Editing an antibody against a dinitrogenase cofactor biosynthesis protein

The starting design is an antibody Fv that rests its second heavy-chain loop, CDR-H2, against strands of the target, with other loops gathered around it. The target is a bacterial dinitrogenase iron-molybdenum cofactor biosynthesis domain-containing protein. Every structure and effect described here comes from a computer prediction, not a measurement.

Target sequence: MKVAIPIFGPRVSPRFDYAPGLLLFKLEDGKVVESEKFSLQAWDRLQRMQKLHDLGVQTLICGGIDGHSARILSDSGIRVIAWVAGEAEEAMRCFLRGKLRPGVELCPRCRRGQRRGRRFPWE

Starting design: VH: QVQLKESGPGLVAPSQSLSITCTVSGLSLRDYDNNWVRQPPGKGLEWLGMIVLELVQQYNSTLKSRLSISKDNSKSQIFLKMNSLQTIDDARYYCVRTSEDGEPSEYWGQGTLVTVSA VL: QAVVTQESALTTSPGETVTLTCRSSTGAITKGHLPNWVQEKPDHLFTGLIGATNKRLPGVPARFSGSLIGDKAALTITGAQTEDEAIYFCALNLDSNYVFGGGTKLTVL

Co-folded model of the target and the binder:
Amino acid sequence: MKVAIPIFGPRVSPRFDYAPGLLLFKLEDGKVVESEKFSLQAWDRLQRMQKLHDLGVQTLICGGIDGHSARILSDSGIRVIAWVAGEAEEAMRCFLRGKLRPGVELCPRCRRGQRRGRRFPWE
Amino acid sequence: QVQLKESGPGLVAPSQSLSITCTVSGLSLRDYDNNWVRQPPGKGLEWLGMIVLELVQQYNSTLKSRLSISKDNSKSQIFLKMNSLQTIDDARYYCVRTSEDGEPSEYWGQGTLVTVSA
Amino acid sequence: QAVVTQESALTTSPGETVTLTCRSSTGAITKGHLPNWVQEKPDHLFTGLIGATNKRLPGVPARFSGSLIGDKAALTITGAQTEDEAIYFCALNLDSNYVFGGGTKLTVL
């Protein structure tokens, strides 16, 4: 199984379409057997979605994602765990333990779509 | 001011393991690309691998079976371990920190010379 | 097995424009290969210049620019200076490996 996390520095990127980096994990028997980082800075939104498909991503763990992009990815067979806020390491650990849920698992109020007046759930 | 300093054994016997420590100052190790690169005497550069956070280790595919990269954020240190050294592994070994979070950056250490001899 | 090829040596003069090139044995270089340029000066002093094809790194003089020209990545020095005498390496991301070219020795006379 292949799992991807768009990142900004050490955190799950608050925006899917603006993330500068992507972490990719290959899992076998619930364990990470391979991992990679890709730069996304050369690509627009469509190219990013194509890259996820070409990499064979099966699960995307991300922050904010527009409804159109989420539908396209889901229709292509990618499970989207969206609106995750916090450190990418913690998100991945929660995922490996089977405890990561769609929405604001790490920041419950961020799941309501928008924190008041803030573009990013964290500072 | 960003500084990266490699510390290694200098001389290694054939078939032994190499361990090099990179100590980082002026930047957080929680930046997401900590690379190792080597330069054999009189030759070009070879990328060895990188660690991103504590979750991603990515290696040069031709060397992967001999390499291990890890880090200790509490000590601001990045580690390279390489097994089964031979004379072809003679090189200056560099840690290189790269970042792409908005504006790209690339910082090189001074390198540490490693010689494999009997 | 991919090979990244650069000119072995180039000579220029102060004030002139010089272009260094980088070619991949795998075919045309694209932005997705993330061409990167690094300068080596004496006593093993390495400085990153250009990342992601054309993005100048912090503190790098404006005379350095990166581009794609035909199938190649290029580093252009517009108005070369004597301190630009150095070895220049390109690197490409090829199948999740970073592969360096052999380096170009630039002489400024």

Numbering is sequential along each chain. Heavy-chain Leu55 and Val56 cover a hydrophobic patch that includes target Leu23, Phe25 and Met92. Heavy-chain Asp33 forms a salt bridge with target Lys37, as does heavy-chain Arg30 with target Glu87.

What does light-chain K55H do in CDR-L2?

Result: The variant is predicted to bind far more weakly. The lysine only grazes target Gln41, yet with histidine the antibody cannot be placed reliably. So faint a contact does not explain the loss.

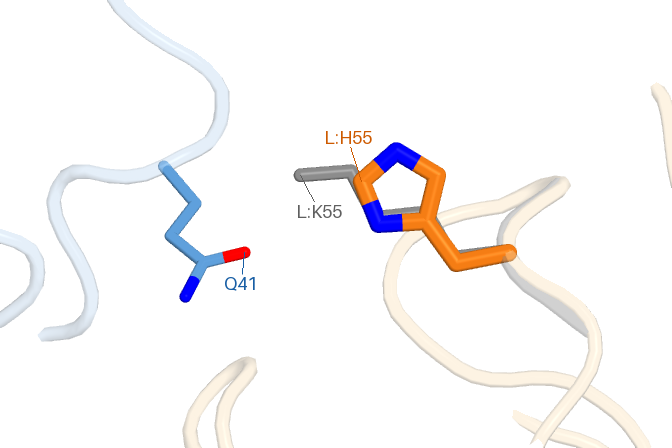
Light-chain K55H is overlaid on the earlier pose, with the old side chain gray, the new one orange and target Gln41 blue. The close-ups each come from a single predicted structure, whose polar contacts are dashed; the discussion ignores those that don't recur across predictions.

How do heavy-chain M50F, L55P and V56I fare together in CDR-H2?

Result: They are predicted to weaken binding greatly, leaving no dependable pose. Met50 only brushes target Lys37, but Leu55 and Val56 cover the hydrophobic patch. Proline may distort the loop, or the larger side chains may crowd it.

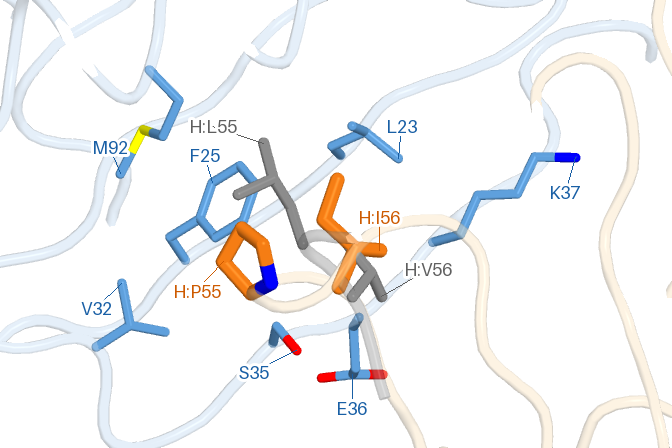
Heavy-chain L55P and V56I are overlaid on the earlier pose near target Leu23, Phe25 and Met92.

What about heavy-chain D31W and E100F with light-chain G32K?

Result: This design is predicted to bind more tightly and becomes the running best. In CDR-H1, Trp31 lies against target Gly9 and Pro10, where aspartate had no lasting contact. In CDR-L1, Lys32 packs against target Trp43, which glycine hardly reached. Both plausibly bury more surface, though neither is tested alone. In CDR-H3, Phe100 loses glutamate's hydrogen bond to target Ser39 but keeps the backbone bond to Gln41, while heavy-chain Asp101 gains a salt bridge to target Lys37.

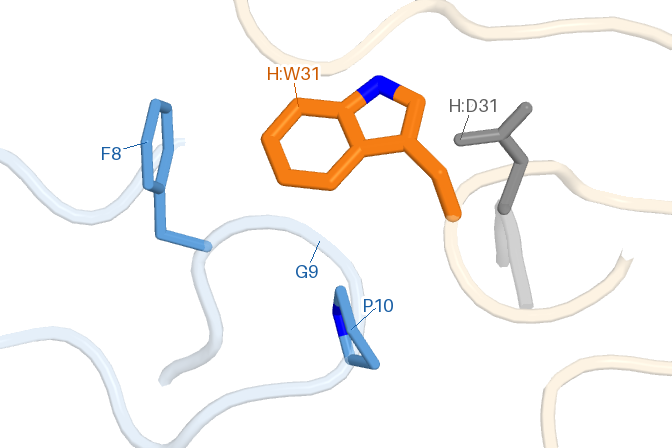
Heavy-chain D31W is shown with target Phe8, Gly9 and Pro10.

What follows from heavy-chain Q58K and F100W with light-chain K32R?

Result: The set is expected to hurt. Arg32 reaches target Ala42 as well as Trp43, but Lys58 lacks glutamine's hydrogen bond to the target Lys37 backbone, and Trp100 loses the bond to target Gln41. Heavy-chain Gln57 also releases target Ser35. The lost bonds may outweigh the added packing.

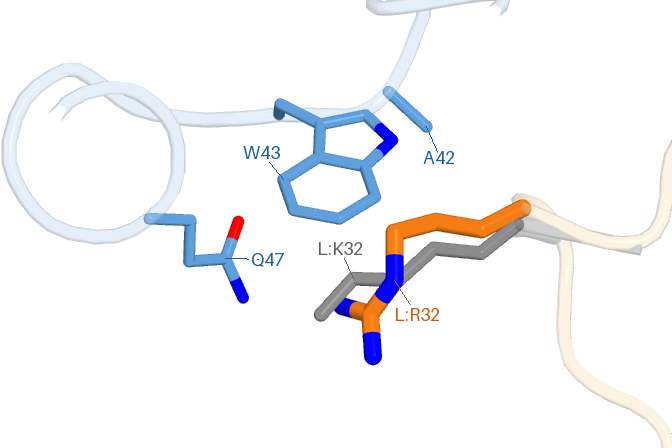
Light-chain K32R is shown with target Ala42, Trp43 and Gln47.

How does CDR-H2 respond to heavy-chain L55S and V56Q?

Result: The pair is predicted to diminish binding sharply, and no reliable pose emerges. Leu55 lay against target Glu89, and Val56 against target Leu23 and Phe25. Polar replacements probably suit the hydrophobic part of this surface poorly.

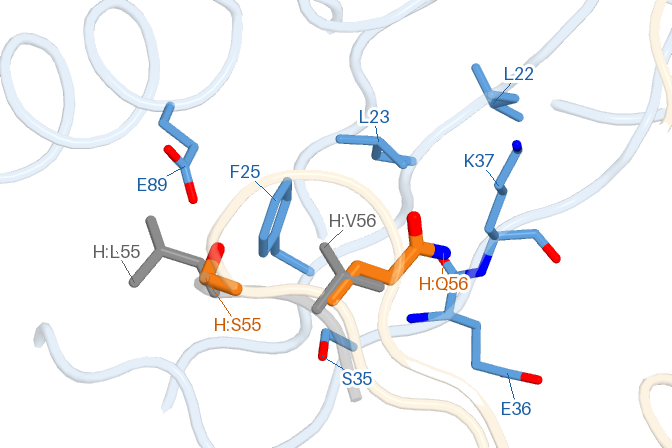
Heavy-chain L55S and V56Q are overlaid on the earlier pose near target Leu23, Phe25 and Glu89.

What happens with heavy-chain V56H and light-chain S96K?

Result: The variant is predicted to bind far worse, with its placement uncertain. Histidine may be too large and polar for valine's spot, and the CDR-L3 edit removes a serine that hydrogen-bonds to target Glu36. Either could be responsible.

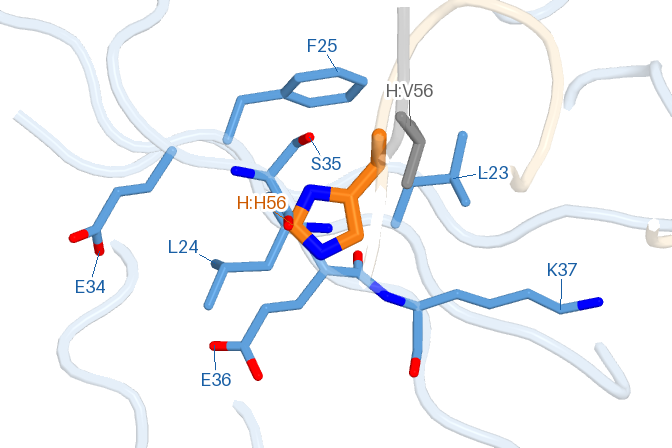
Heavy-chain V56H is overlaid on the earlier pose near target Leu23, Phe25 and Glu36.

What do heavy-chain R30K and Q57G do?

Result: They are predicted to weaken binding. Lys30 keeps the salt bridge to target Glu87 and adds contact with Pro10, whereas Gly57 loses the backbone hydrogen bond to target Ser35. Glycine's flexibility may loosen CDR-H2.

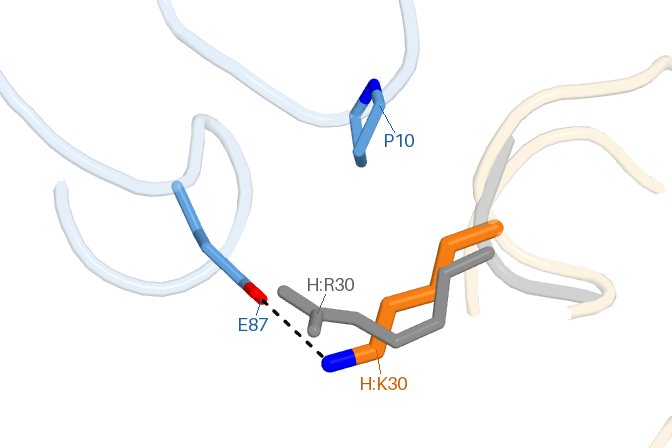
Heavy-chain R30K is shown with target Pro10 and Glu87.

And heavy-chain R30H alone?

Result: Predicted binding is about the same, and the edit is not kept. Histidine gives up the salt bridge to target Glu87 without finding another partner, suggesting that this bridge contributes little.

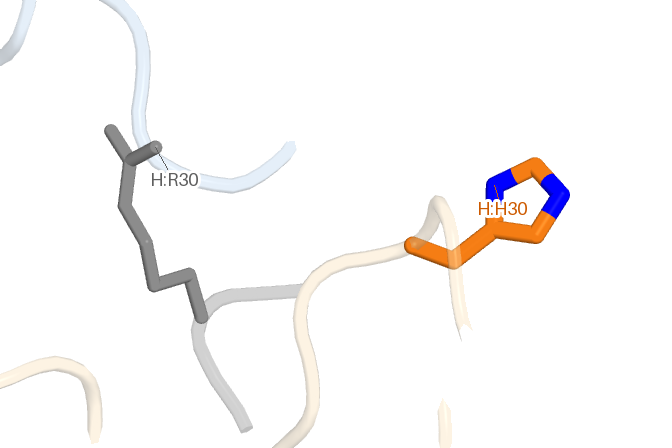
Heavy-chain R30H is shown with the old binder overlaid on the new pose and no target residue close enough to draw.

How do heavy-chain L53Y and D101T fare?

Result: The design is predicted to bind more weakly. Tyr53 touches target Pro10 and Glu89 just as leucine did. Thr101 stays against target Pro20 but, being uncharged, loses the salt bridge to Lys37, which is a plausible cause.

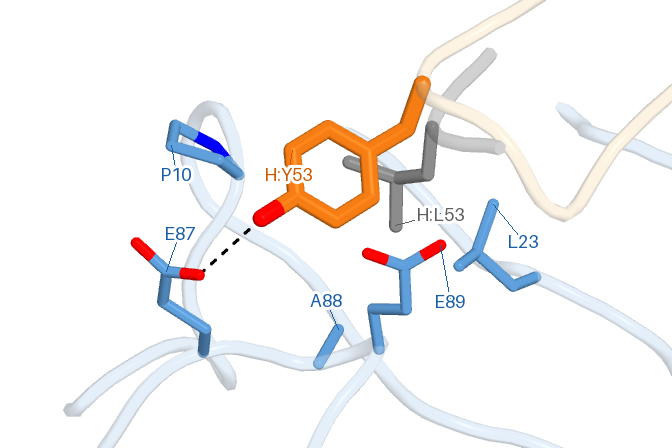
Heavy-chain L53Y is shown with target Pro10 and Glu89.

What does heavy-chain V52Y do in CDR-H2?

Result: It is predicted to strengthen binding and joins the running best. Valine touched only target Lys37. Tyrosine also reaches target Ile7 and Leu23 and hydrogen-bonds to the Gly9 backbone, so its ring appears to fill spare room while placing a polar tip beside a partner.

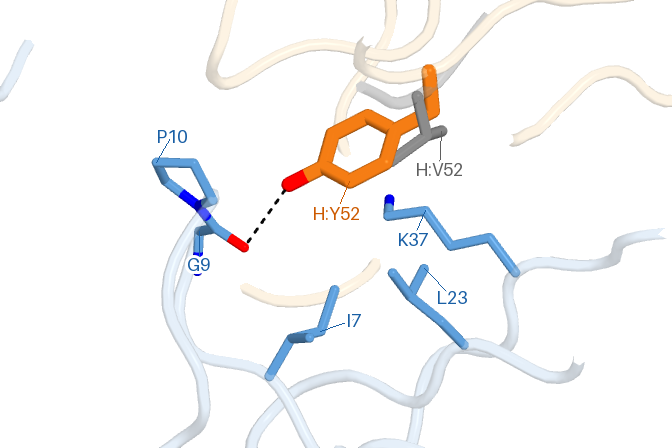
Heavy-chain V52Y is shown with target Ile7, Gly9, Leu23 and Lys37.

What comes of heavy-chain Q57R and G102H?

Result: The pair is expected to help, and both edits are carried forward. Arg57 preserves the backbone bond to target Ser35 that glycine lost. In CDR-H3, His102 turns a glancing contact with target Gln41 into a backbone hydrogen bond and packs against Phe8. That may explain the gain, despite light-chain Ser96 losing its packing against target Glu36.

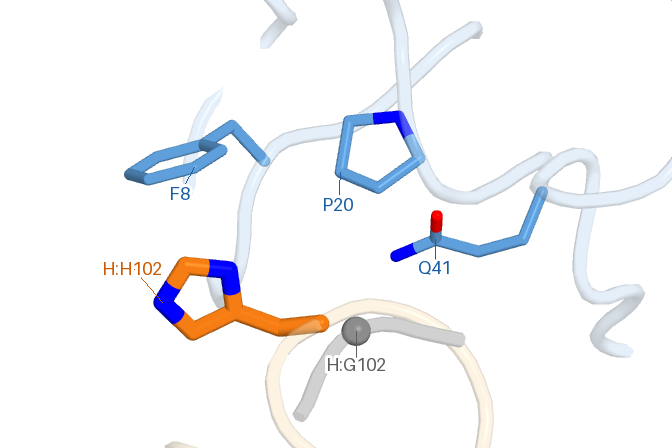
Heavy-chain G102H is shown with target Phe8, Pro20 and Gln41.

What about heavy-chain Q58N with T98F?

Result: This variant is predicted to bind worse. Asn58 retains glutamine's contacts with target Glu36 and Lys37, and CDR-H3 position 98 has no stable target contact before or after. Neighbouring contacts shift, with heavy-chain Leu55 leaving target Met92, so the effect may be indirect.

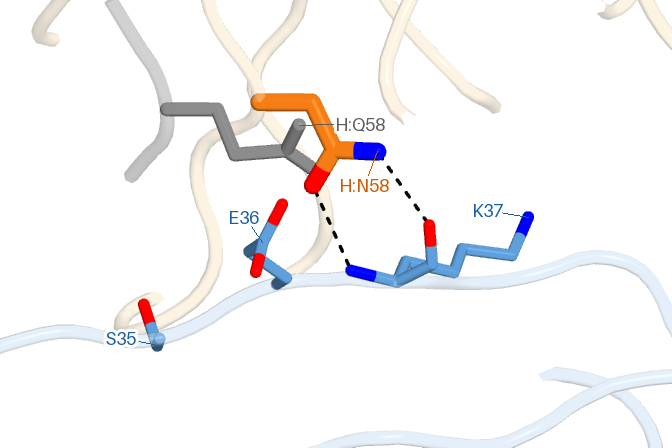
Heavy-chain Q58N is shown with target Ser35, Glu36 and Lys37.

How do heavy-chain L55Q and F100L compare with the running best?

Result: They are predicted to diminish binding. Gln55 keeps a backbone bond to target Glu89 but loses leucine's packing against Phe25, Glu89 and Met92 and its bond to Ser35. Position 100 trades its backbone bond from target Ser39 to Gln41. Lost hydrophobic cover seems the likelier cost.

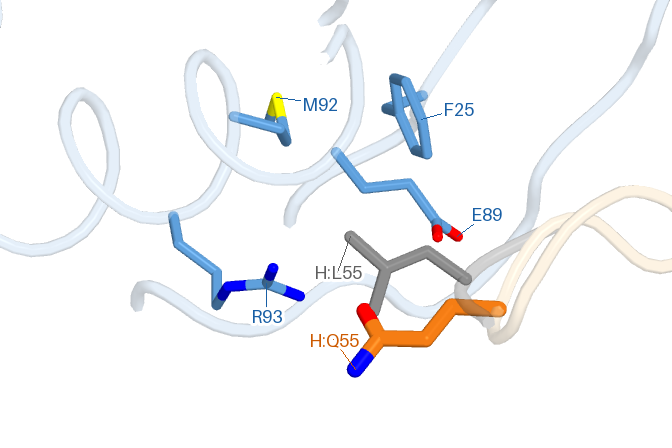
Heavy-chain L55Q is shown with target Phe25, Glu89 and Met92.

What happens with heavy-chain W31D and L55E?

Result: These edits are expected to hurt. Restoring Asp31 gives up packing along target Phe8, Gly9 and Pro10. Glu55 gains a salt bridge to target Arg93 but loses leucine's packing and sits near the like charge of target Glu89. The new bridge apparently cannot compensate.

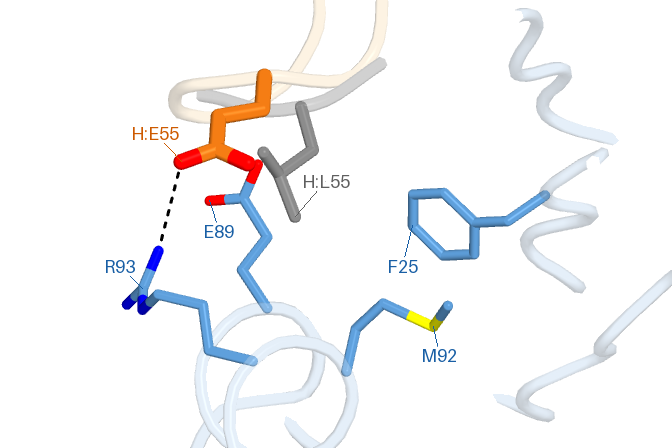
Heavy-chain L55E is shown with target Phe25, Glu89, Met92 and Arg93.

What does light-chain N54S do in CDR-L2?

Result: Predicted binding is essentially unchanged, and the running best stands. Neither side chain makes lasting contact with the target, which fits the outcome.

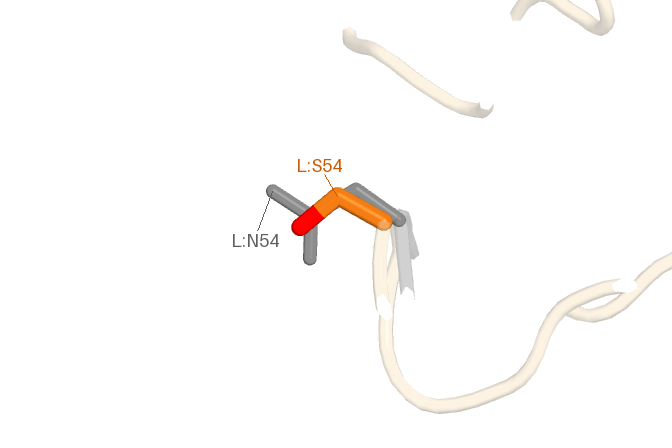
Light-chain N54S is shown with no target residue close enough to draw.

How do heavy-chain V56A and Q58N fare together?

Result: They are predicted to boost binding, and both are kept. Ala56 leaves target Leu23 and Phe25 and rests against Glu36 and Lys37, while Asn58 keeps glutamine's contacts. Heavy-chain Leu55 now reaches target Leu23 as heavy-chain Tyr52 leaves it, and heavy-chain Arg57 pairs backbone to backbone with target Ser35. Smaller side chains may let the loop settle against the strand, although neither edit is tested alone.

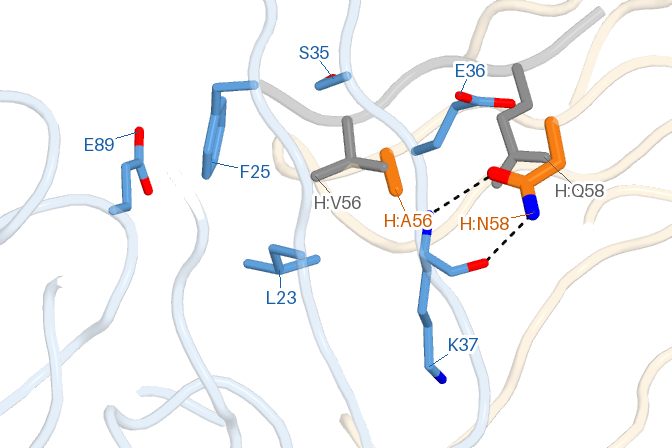
Heavy-chain V56A and Q58N are shown with target Leu23, Phe25, Ser35, Glu36 and Lys37.

This design is the overall best and is predicted to bind far more tightly than the start. It carries heavy-chain D31W, V52Y, V56A, Q57R, Q58N, E100F and G102H, plus light-chain G32K.

Final design: VH: QVQLKESGPGLVAPSQSLSITCTVSGLSLRWYDNNWVRQPPGKGLEWLGMIYLELARNYNSTLKSRLSISKDNSKSQIFLKMNSLQTIDDARYYCVRTSFDHEPSEYWGQGTLVTVSA VL: QAVVTQESALTTSPGETVTLTCRSSTGAITKKHLPNWVQEKPDHLFTGLIGATNKRLPGVPARFSGSLIGDKAALTITGAQTEDEAIYFCALNLDSNYVFGGGTKLTVL

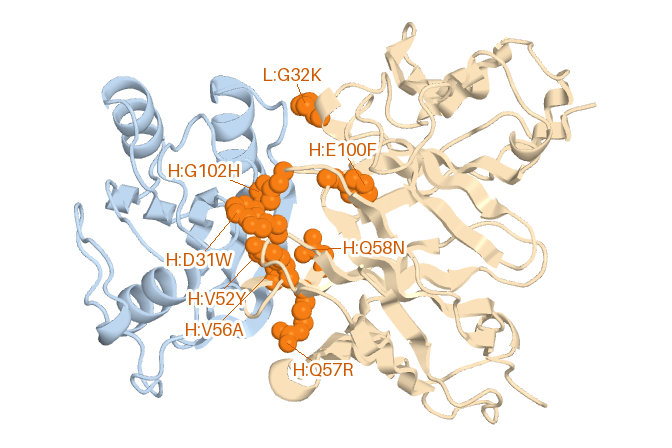
The final complex shows the target in pale blue and the binder in pale orange, with side chains that differ from the start as orange spheres.

The predictions favor a binder whose CDR-H2 fits closely along target Ser35 to Lys37. In the heavy chain, that means tyrosine at 52 to reach the target Gly9 backbone, hydrophobic leucine at 55, a small nonpolar residue at 56, a backbone hydrogen bond from 57, and an amide at 58 for the target Lys37 backbone. Of the gains, only that from Tyr52 is isolated by a single edit.

Around this core, they favor acidic heavy-chain residues at 33 and 101 beside target Lys37, a broad aromatic at heavy-chain 31 against target Phe8 and Gly9, and lysine at light-chain 32 against target Trp43. They disfavor histidine at light-chain 55. Judging from combined edits, they also disfavor heavy chains with proline or polar residues at 55, larger residues at 56, glycine at 57 or no negative charge at 101.